The target was nuclear protein SET from Haliangium ochraceum.

Target sequence: MIALCAFAAGECVMVGKASAVVAKPTVYSVQVGNERHVELAEPATYSNHGCNPNCGLRDNEFGAYDFIAMRPIARGEEILWDYAMSEYELSAPFECRCGARACRGRVSGFRNLSAEHVASFGDLYANYLRSLT

Starting minibinder: NEKKVTDEVKEKIMQRVYNLDEQILEEIEKEGNEELLEEVEKVLEEMKEEVNEVLEEYFGSSEFEAFPEVKYVVSKYEKKIFNIMQEFEEKEKQ

Predicted structure:
């Protein structure tokens, strides 16, 4: 996902909408609660993970998330969010290629994050995860 | 989920890429520049070809291994489209 316009910090970059409820994670899904997963409609499905994200998540009325700029985003920047903002434990942990200086290498979900890392999200991560902290 | 890349999975992924491409073209049409639209159409055909190549490479592998590579390809071509849009914008200023 490439930003076609600039965004100020706090602006909604993209509205994620649940297109289906699924029993188990799919490549199209995000976690919205304990054992609750929804598939996202395009274009949000194509948003990549970044260990230095420029977007965070806010629960929305469509059963998924608004993507909120954590800092100013210029035109042509890639929209990146940390998948640990919604995924408690990734069904398929992966070796990250985001290129961030502080890249954590292996991305496995919220369960394995340090408290300092979680604090870096501010309040822009899934409500169901915020209730665990 | 151990869903493997099969012909059926490839078809589903390609259909979702076609849906994304349609949305991109609708946005580009709003610019009202036929030459820009034609250039973007060519780039989107190249993207679909490269996505198909990735899915062929990952045939029989986990869908969870293949789909991140598809998303990286999509982002690469979206950046290429953005650069083309900037070139057309600069030409209009000159």
């Amino acid at each position: 996902m490439i930003a076609l316009c600039a965004f100020a910090a706090g602006e909604c970059v993209m509205v994620g909408k649940a297109s289906a409820v699924v029993a188990k994670p799919t490549v199209y899904s995000v976690q919205v609660g304990n054992e609750r997963h929804v598939e996202l409609a395009e274009p949000a499905t194509y948003s990549n993970h970044g260990c230095n994200p420029n977007c965070g998540l806010r629960d929305n009325e469509f059963g998924a998330y608004d993507f909120i700029a954590m800092r100013p985003i210029a035109r042509g920047e890639e929209i990146l969010w940390d998948y640990a903002m919604s995924e408690y434990e990734l069904s398929a942990p992966f070796e990250c290629r985001c290129g961030a200086r502080a890249c954590r290498g292996r991305v496995s979900g919220f369960r394995n994050l340090s408290a300092e890392h979680v604090a870096s999200f501010g309040d822009l991560y899934a409500n169901y995860l915020r209730s665990l902290t | 989920n151990e869903k493997k890349v099969t012909d059926e999975v490839k078809e589903k992924i390609m259909q979702r890429v076609y849906n994304l491409d349609e949305q991109i073209l609708e946005e580009i049409e709003k610019e009202g520049n036929e030459e820009l639209l034609e250039e973007v159409e060519k780039v989107l055909e190249e993207m679909k070809e490269e996505v198909n190549e990735v899915l062929e490479e990952y045939f029989g592998s986990s869908e969870f291994e293949a789909f991140p590579e598809v998303k990286y390809v999509v982002s690469k071509y979206e950046k290429k489209i953005f650069n083309i849009m900037q070139e057309f914008e600069e030409k209009e200023k000159q």

The structures and outcomes described here are computed predictions, plausible but untested by experiment.

The binder with Q23E and F64S was predicted to underperform the starting design. In the binder's third helix, F64 had rested against the target's T26, V27 and A92, whereas serine only grazed the last two. Q23, in the first helix, had brushed the target's E42 and P43, and glutamate held no lasting contact. Losing the ring seemed the likelier cost, though an acid near E42 may also have hurt.

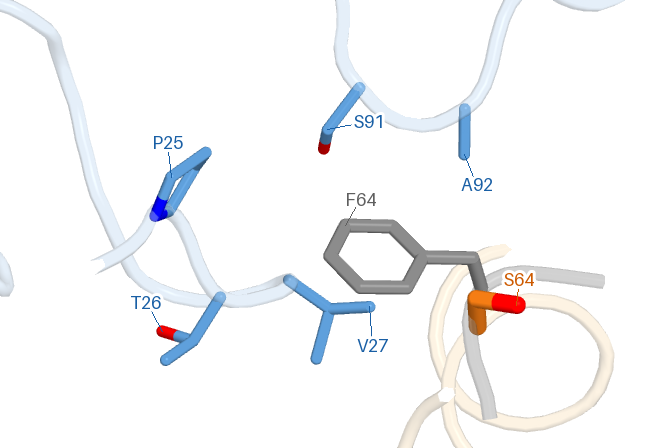
F64S beside the target's T26, V27 and A92, with the old side chain gray, the new one orange and target residues blue. Each close-up shows one of several predicted models, with close polar atoms joined by dashes; the text follows the consensus of the predictions, so the two can differ.

Modelled binding moved downward after L20E and F82L. The binder's L20 had lain on P43 and Y46 of a target helix, and glutamate kept those contacts despite its charge. In the third helix, F82 had covered the target's I2, R75 and G76, while leucine met L4 and R75. Either mutation could have been responsible.

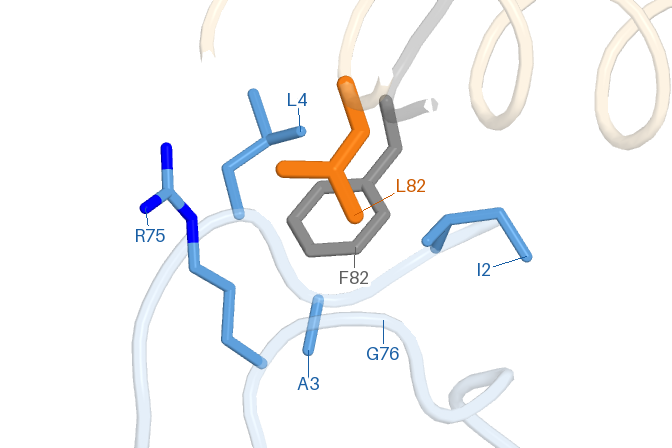
F82L with the target's I2, L4, R75 and G76.

Together, K12T and F82V were predicted to stabilize the complex, and this design became the incumbent. Threonine, in the first helix, sat against the target's Y28 as lysine had. Valine kept the target's R75 and G76 but let go of I2, which the binder's S75 now touched. A large ring at position 82 was apparently dispensable, although the contacts did not clearly explain the gain.

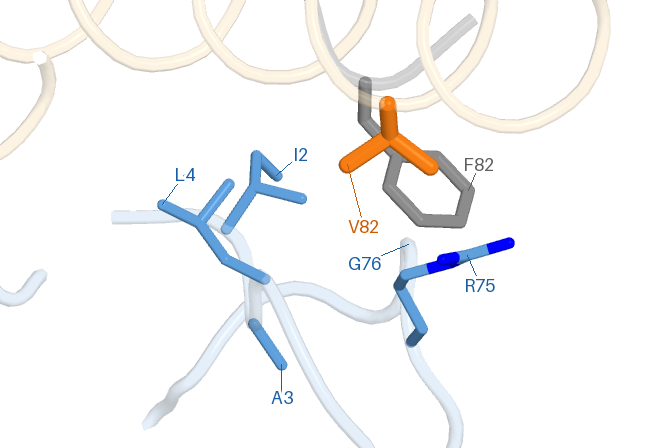
F82V with the target's I2, R75 and G76.

Against the new incumbent, the design with R16W and M85V ranked far lower for predicted binding. From the first helix, R16 had lain along the target's Y28, formed salt bridges with E39 and E42, and hydrogen-bonded to the L40 backbone. Tryptophan touched Y28 and Y46 but made none of those bonds, and the binder's T12, L20 and Q23 also lost contacts, suggesting that its bulk disturbed the helix's seating. Position 85 was marginal with either residue.

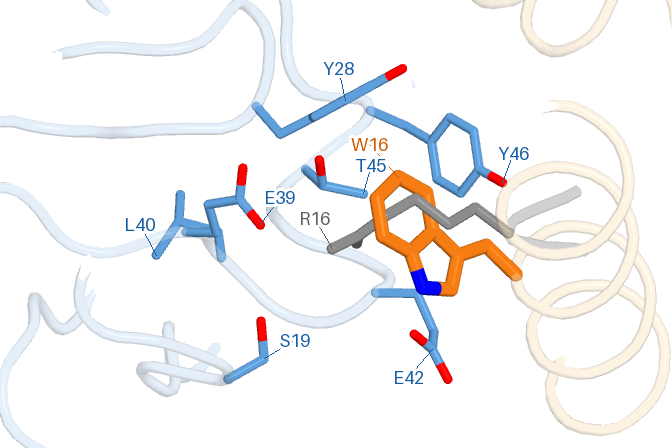
R16W among the target's Y28, E39, L40, E42 and Y46.

The binder carrying T12V and R16Y was expected to fall far short of the incumbent. Valine preserved threonine's contact with the target's Y28. Tyrosine lay against Y28, E42 and Y46 without arginine's salt bridges or hydrogen bonds. A second large drop with a different partner mutation suggested that aromatic rings fitted position 16 poorly.

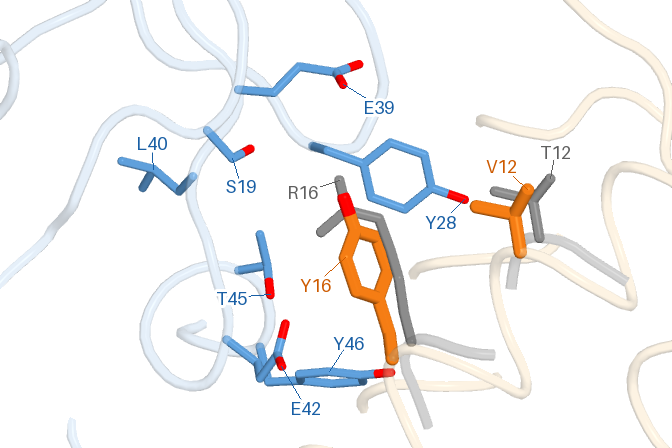
R16Y and T12V near the target's Y28, E42 and Y46.

After R16K and Y72F, computed binding moved neither up nor down appreciably. Lysine, flexible and positive like arginine, kept the salt bridge to the target's E42 and the backbone hydrogen bond to Y46, though not the links to E39 and L40. In the third helix, Y72 had leaned on the target's R97, and phenylalanine found no stable partner. Those losses appeared affordable, and the incumbent stayed.

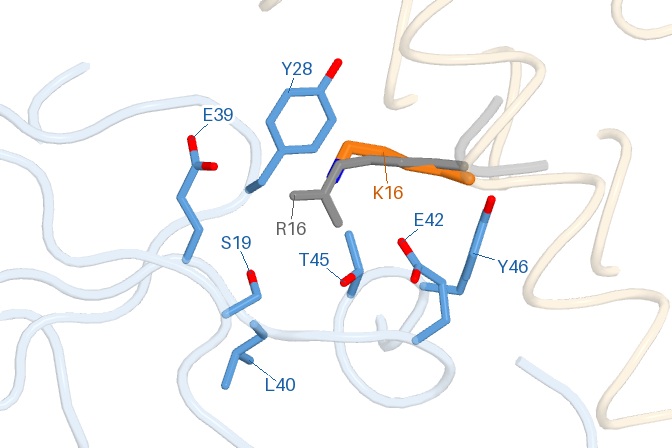
R16K among the target's Y28, E39, L40, E42 and Y46.

E69Q with E89L left the complex about as stable in the model. These third-helix glutamates had formed salt bridges with the target's R97 and R75, respectively. Glutamine disengaged and leucine merely skimmed R75. Ion pairs compete with water and often contribute little overall, which may have been the case here.

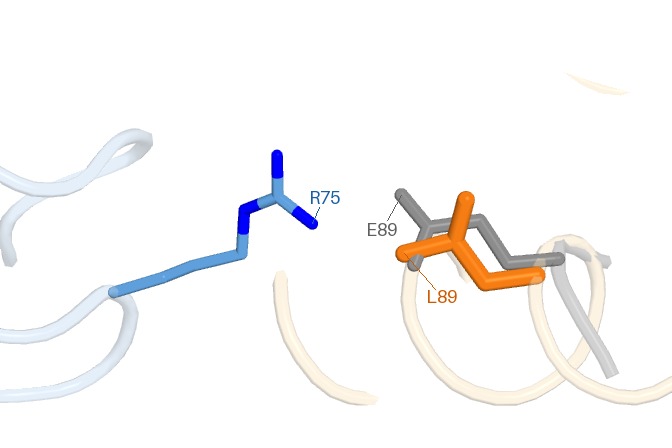
E89L beside the target's R75.

The design with E2H and P68R ranked higher for predicted binding and became the incumbent. In the binder's N-terminal loop, E2 had hardly reached the target's A92, but histidine settled against it and hydrogen-bonded to the S91 backbone. P68 had no persistent contact, whereas arginine extended from the third helix onto the target's F94. Both mutations thus engaged the same target loop, and removing a proline may also have favored the helix. Their contributions could not be separated.

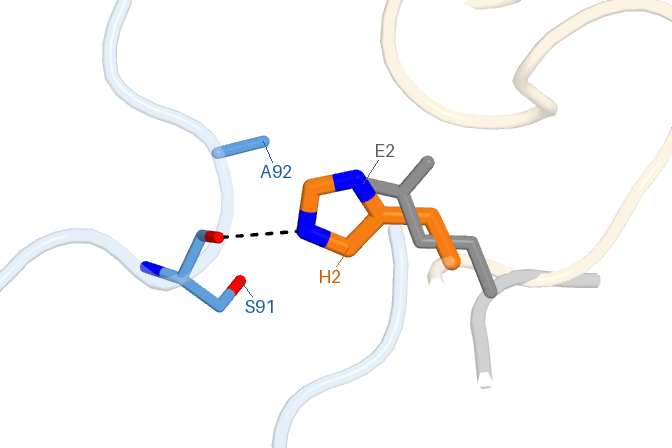
E2H beside the target's S91 and A92.

The binder with T12R and I13M was predicted to roughly match this incumbent. Arginine had a looser hold on the target's Y28 than threonine, and methionine, like isoleucine, only brushed Y28 and Y46, now also grazing V27. The longer side chains found nothing substantial, and the binder's R16 lost its salt bridge to E39 without evident cost.

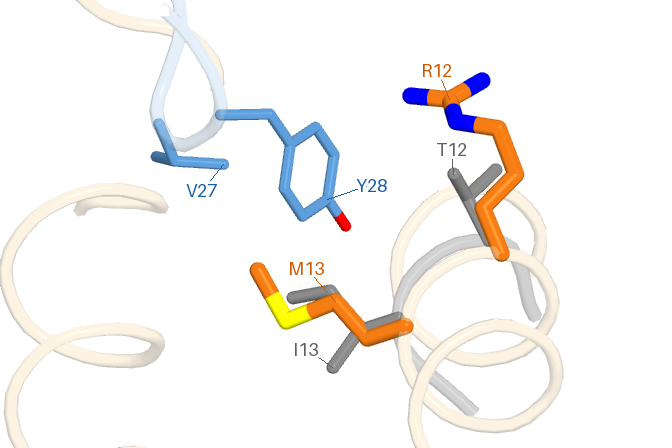
T12R and I13M near the target's V27 and Y28.

Modelled binding held about level after F64Y and Q86K. Tyrosine retained the ring's contacts with the target's T26, V27 and A92 and added hydrogen bonds to S91 and the T26 backbone. Lysine, late in the third helix, lay more firmly against the target's R75 than glutamine had, though this brought like charges together. The extra contacts yielded no net gain.

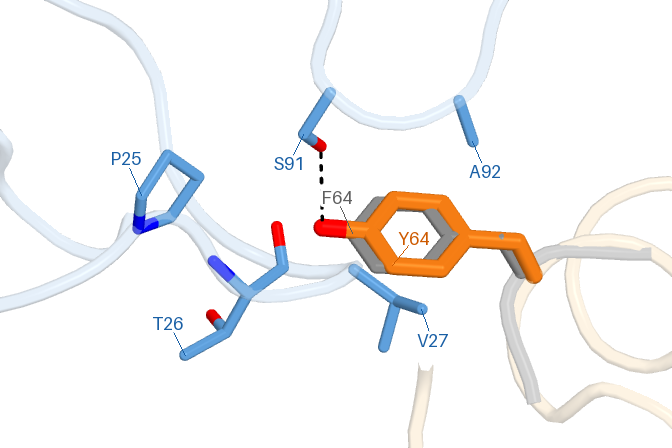
F64Y with the target's T26, V27, S91 and A92.

Pairing Q23L with F64Y left the predicted stability essentially unchanged. Tyrosine made the same bonds as before. Q23 had hydrogen-bonded to the backbone of the target's E42, and leucine traded that bond for nonpolar contact with P43 while still touching E42, apparently an even exchange.

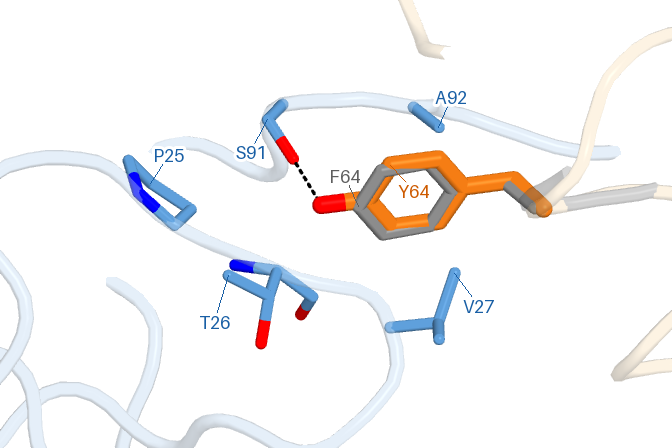
F64Y alongside the target's T26, V27, S91 and A92.

The F64Y and E78M design ranked about equally with the incumbent for computed binding. Tyrosine now hydrogen-bonded to the target's P25 backbone as well. The binder's E78, in the third helix, had lain against the target's M1 and I2 and bonded to the I2 backbone. Methionine kept only the packing against I2, so the acid did not seem essential.

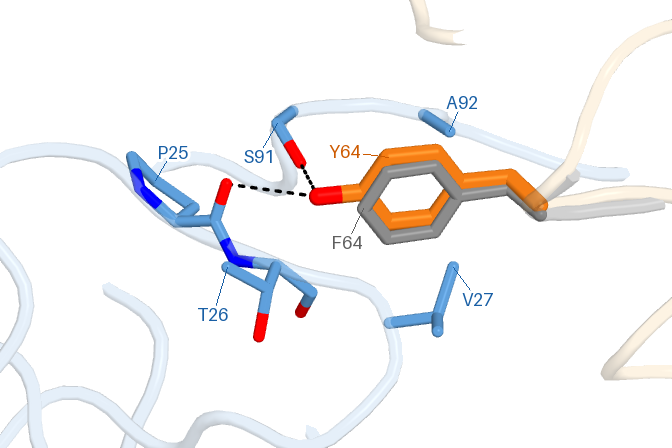
F64Y with the target's P25, T26, V27, S91 and A92.

The binder with S75L and E78I was predicted to underperform the incumbent by a wide margin. Its S75 had hydrogen-bonded to the target's N48, E78 and M1 backbone. Leucine touched the target's I2 and E78 but could offer no side-chain hydrogen bond, while isoleucine stayed on M1 and I2 without the backbone bond. Since methionine had been tolerated at binder position 78, the likelier problem was a nonpolar residue at 75 covering polar groups, though isoleucine's branching may have contributed.

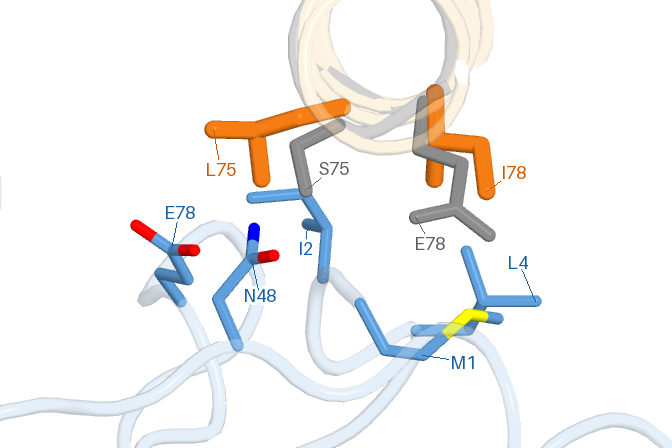
S75L and E78I near the target's M1, I2, N48 and E78.

After R16N and Q23R, the model showed little movement in binding. Asparagine gave up the salt bridges but touched the target's Y28 and Y46 and hydrogen-bonded to Y46. R23 stayed against the target's E42 without glutamine's backbone bond. Unless that nearby charge compensated, position 16 did not need a cation, and the aromatics had probably suffered from their bulk or their missing bond to Y46.

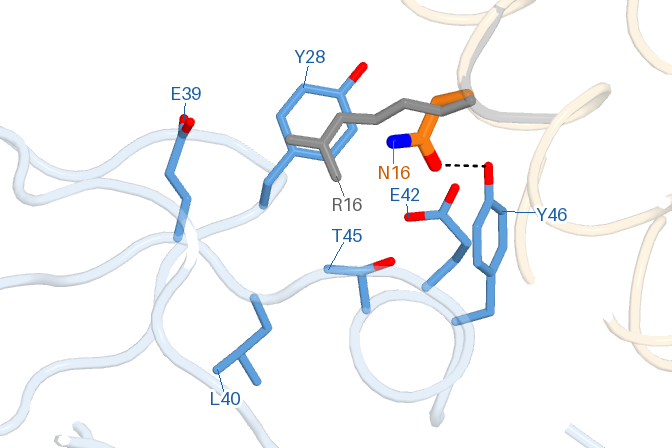
R16N among the target's Y28, E39, E42 and Y46.

F64Y with E78Q was computed to leave the complex much as it was. Glutamine reproduced glutamate's contacts with the target's M1 and I2, including the backbone bond, and tyrosine bonded to S91 and the P25 backbone. With so conservative a partner, this was the clearest sign that the added hydroxyl brought little, perhaps because it merely replaced water.

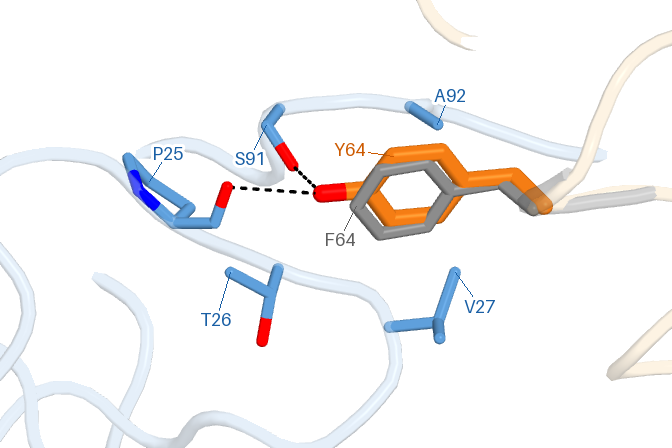
F64Y near the target's P25, T26, V27, S91 and A92.

The design with L20E and Q23Y ranked about level with the incumbent for predicted binding. Glutamate again kept leucine's contacts with the target's P43 and Y46, while tyrosine left E42 for M1 and P43, and the binder's N19 picked up a hydrogen bond to E42. L20E was therefore tolerable in this setting. That cast suspicion on F82L for the earlier decline, although compensation by Y23 remained possible.

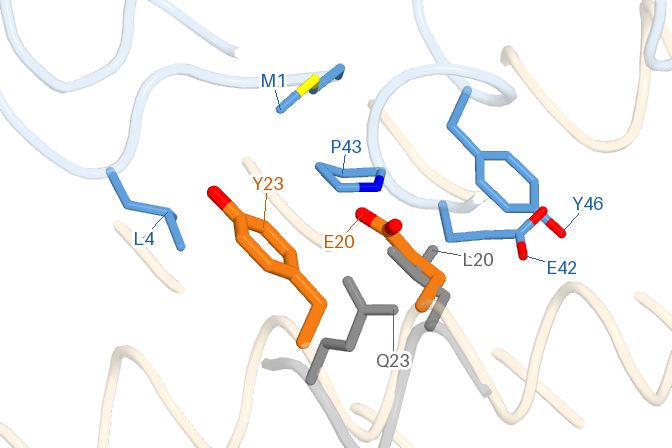
L20E and Q23Y with the target's M1, E42, P43 and Y46.

The binder with R68A and Y72W was expected to bind less well than the incumbent. Alanine no longer reached the target's F94, and tryptophan kept tyrosine's contact with N48 but lost R97. Y72F had shed R97 without apparent penalty, so the evidence leaned toward R68 mattering, though tryptophan's size could also have been at fault.

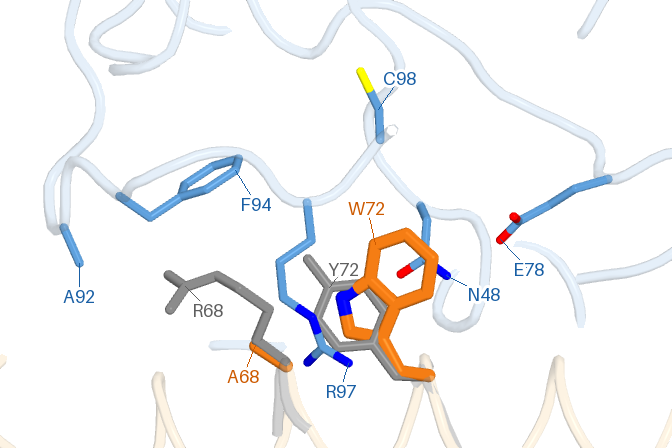
Y72W and R68A near the target's N48, F94 and R97.

Predicted binding stayed about the same after K71R and S75R. At position 71 in the third helix, arginine preserved lysine's contact with the target's Y46 and hydrogen bond to Y83, and added a bond to N48. The binder's new R75 replaced serine's hydrogen bonds with a salt bridge to the target's E78. A large residue could evidently fit there, which suggested that leucine's drawback had been its lack of polarity.

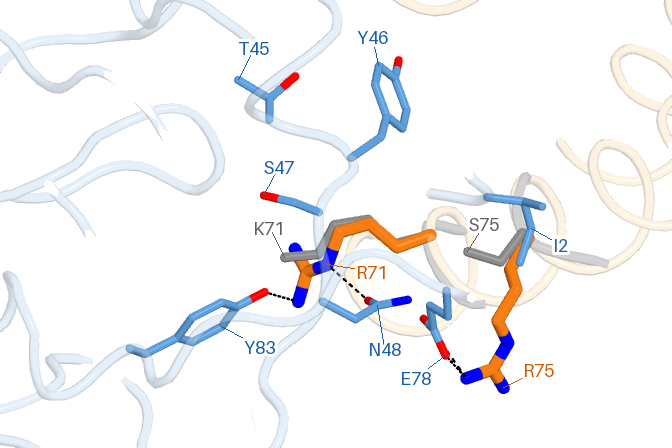
K71R and S75R among the target's I2, Y46, N48, E78 and Y83.

The best design carried K12T, F82V, E2H and P68R. It ranked far above the start for predicted binding, and its interface was modelled with confidence.

Its sequence was: NHKKVTDEVKETIMQRVYNLDEQILEEIEKEGNEELLEEVEKVLEEMKEEVNEVLEEYFGSSEFEAFREVKYVVSKYEKKIVNIMQEFEEKEKQ

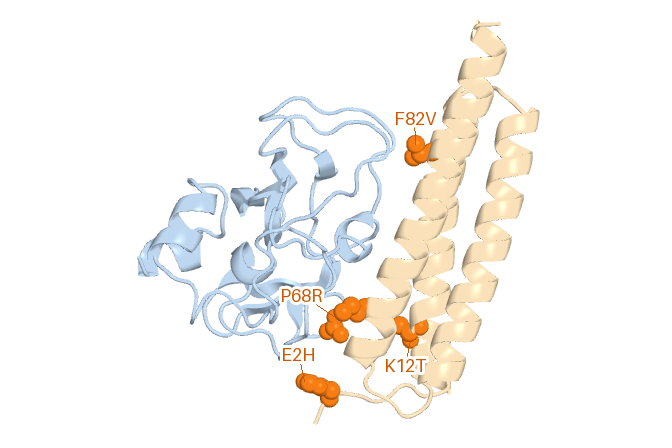
The whole final complex, with the target pale blue, the binder pale orange and side chains that differ from the start as orange spheres.

Overall, the predictions favored a binder whose first and third helices enclosed the target's Y28 and Y46, using V17, L20, F67, K71 and V74, of which only L20 and K71 were varied. They favored an aromatic ring at binder position 64 against the target's T26, V27 and A92, with phenylalanine sufficient. Position 16 suited a polar, nonaromatic residue such as arginine, lysine or asparagine, and position 75 a hydrogen-bond donor, serine or arginine, facing the target's E78. The gains came with the compact pair T12 and V82, and with H2 and R68 reaching the target's loop from S91 to F94.

The changes to avoid, each seen only alongside another mutation, were aromatics at 16, leucine at 75, serine at 64, alanine at 68 and possibly leucine at 82. Binder positions 23 and 78 accepted several chemistries, and the salt bridges from 69 and 89 appeared expendable.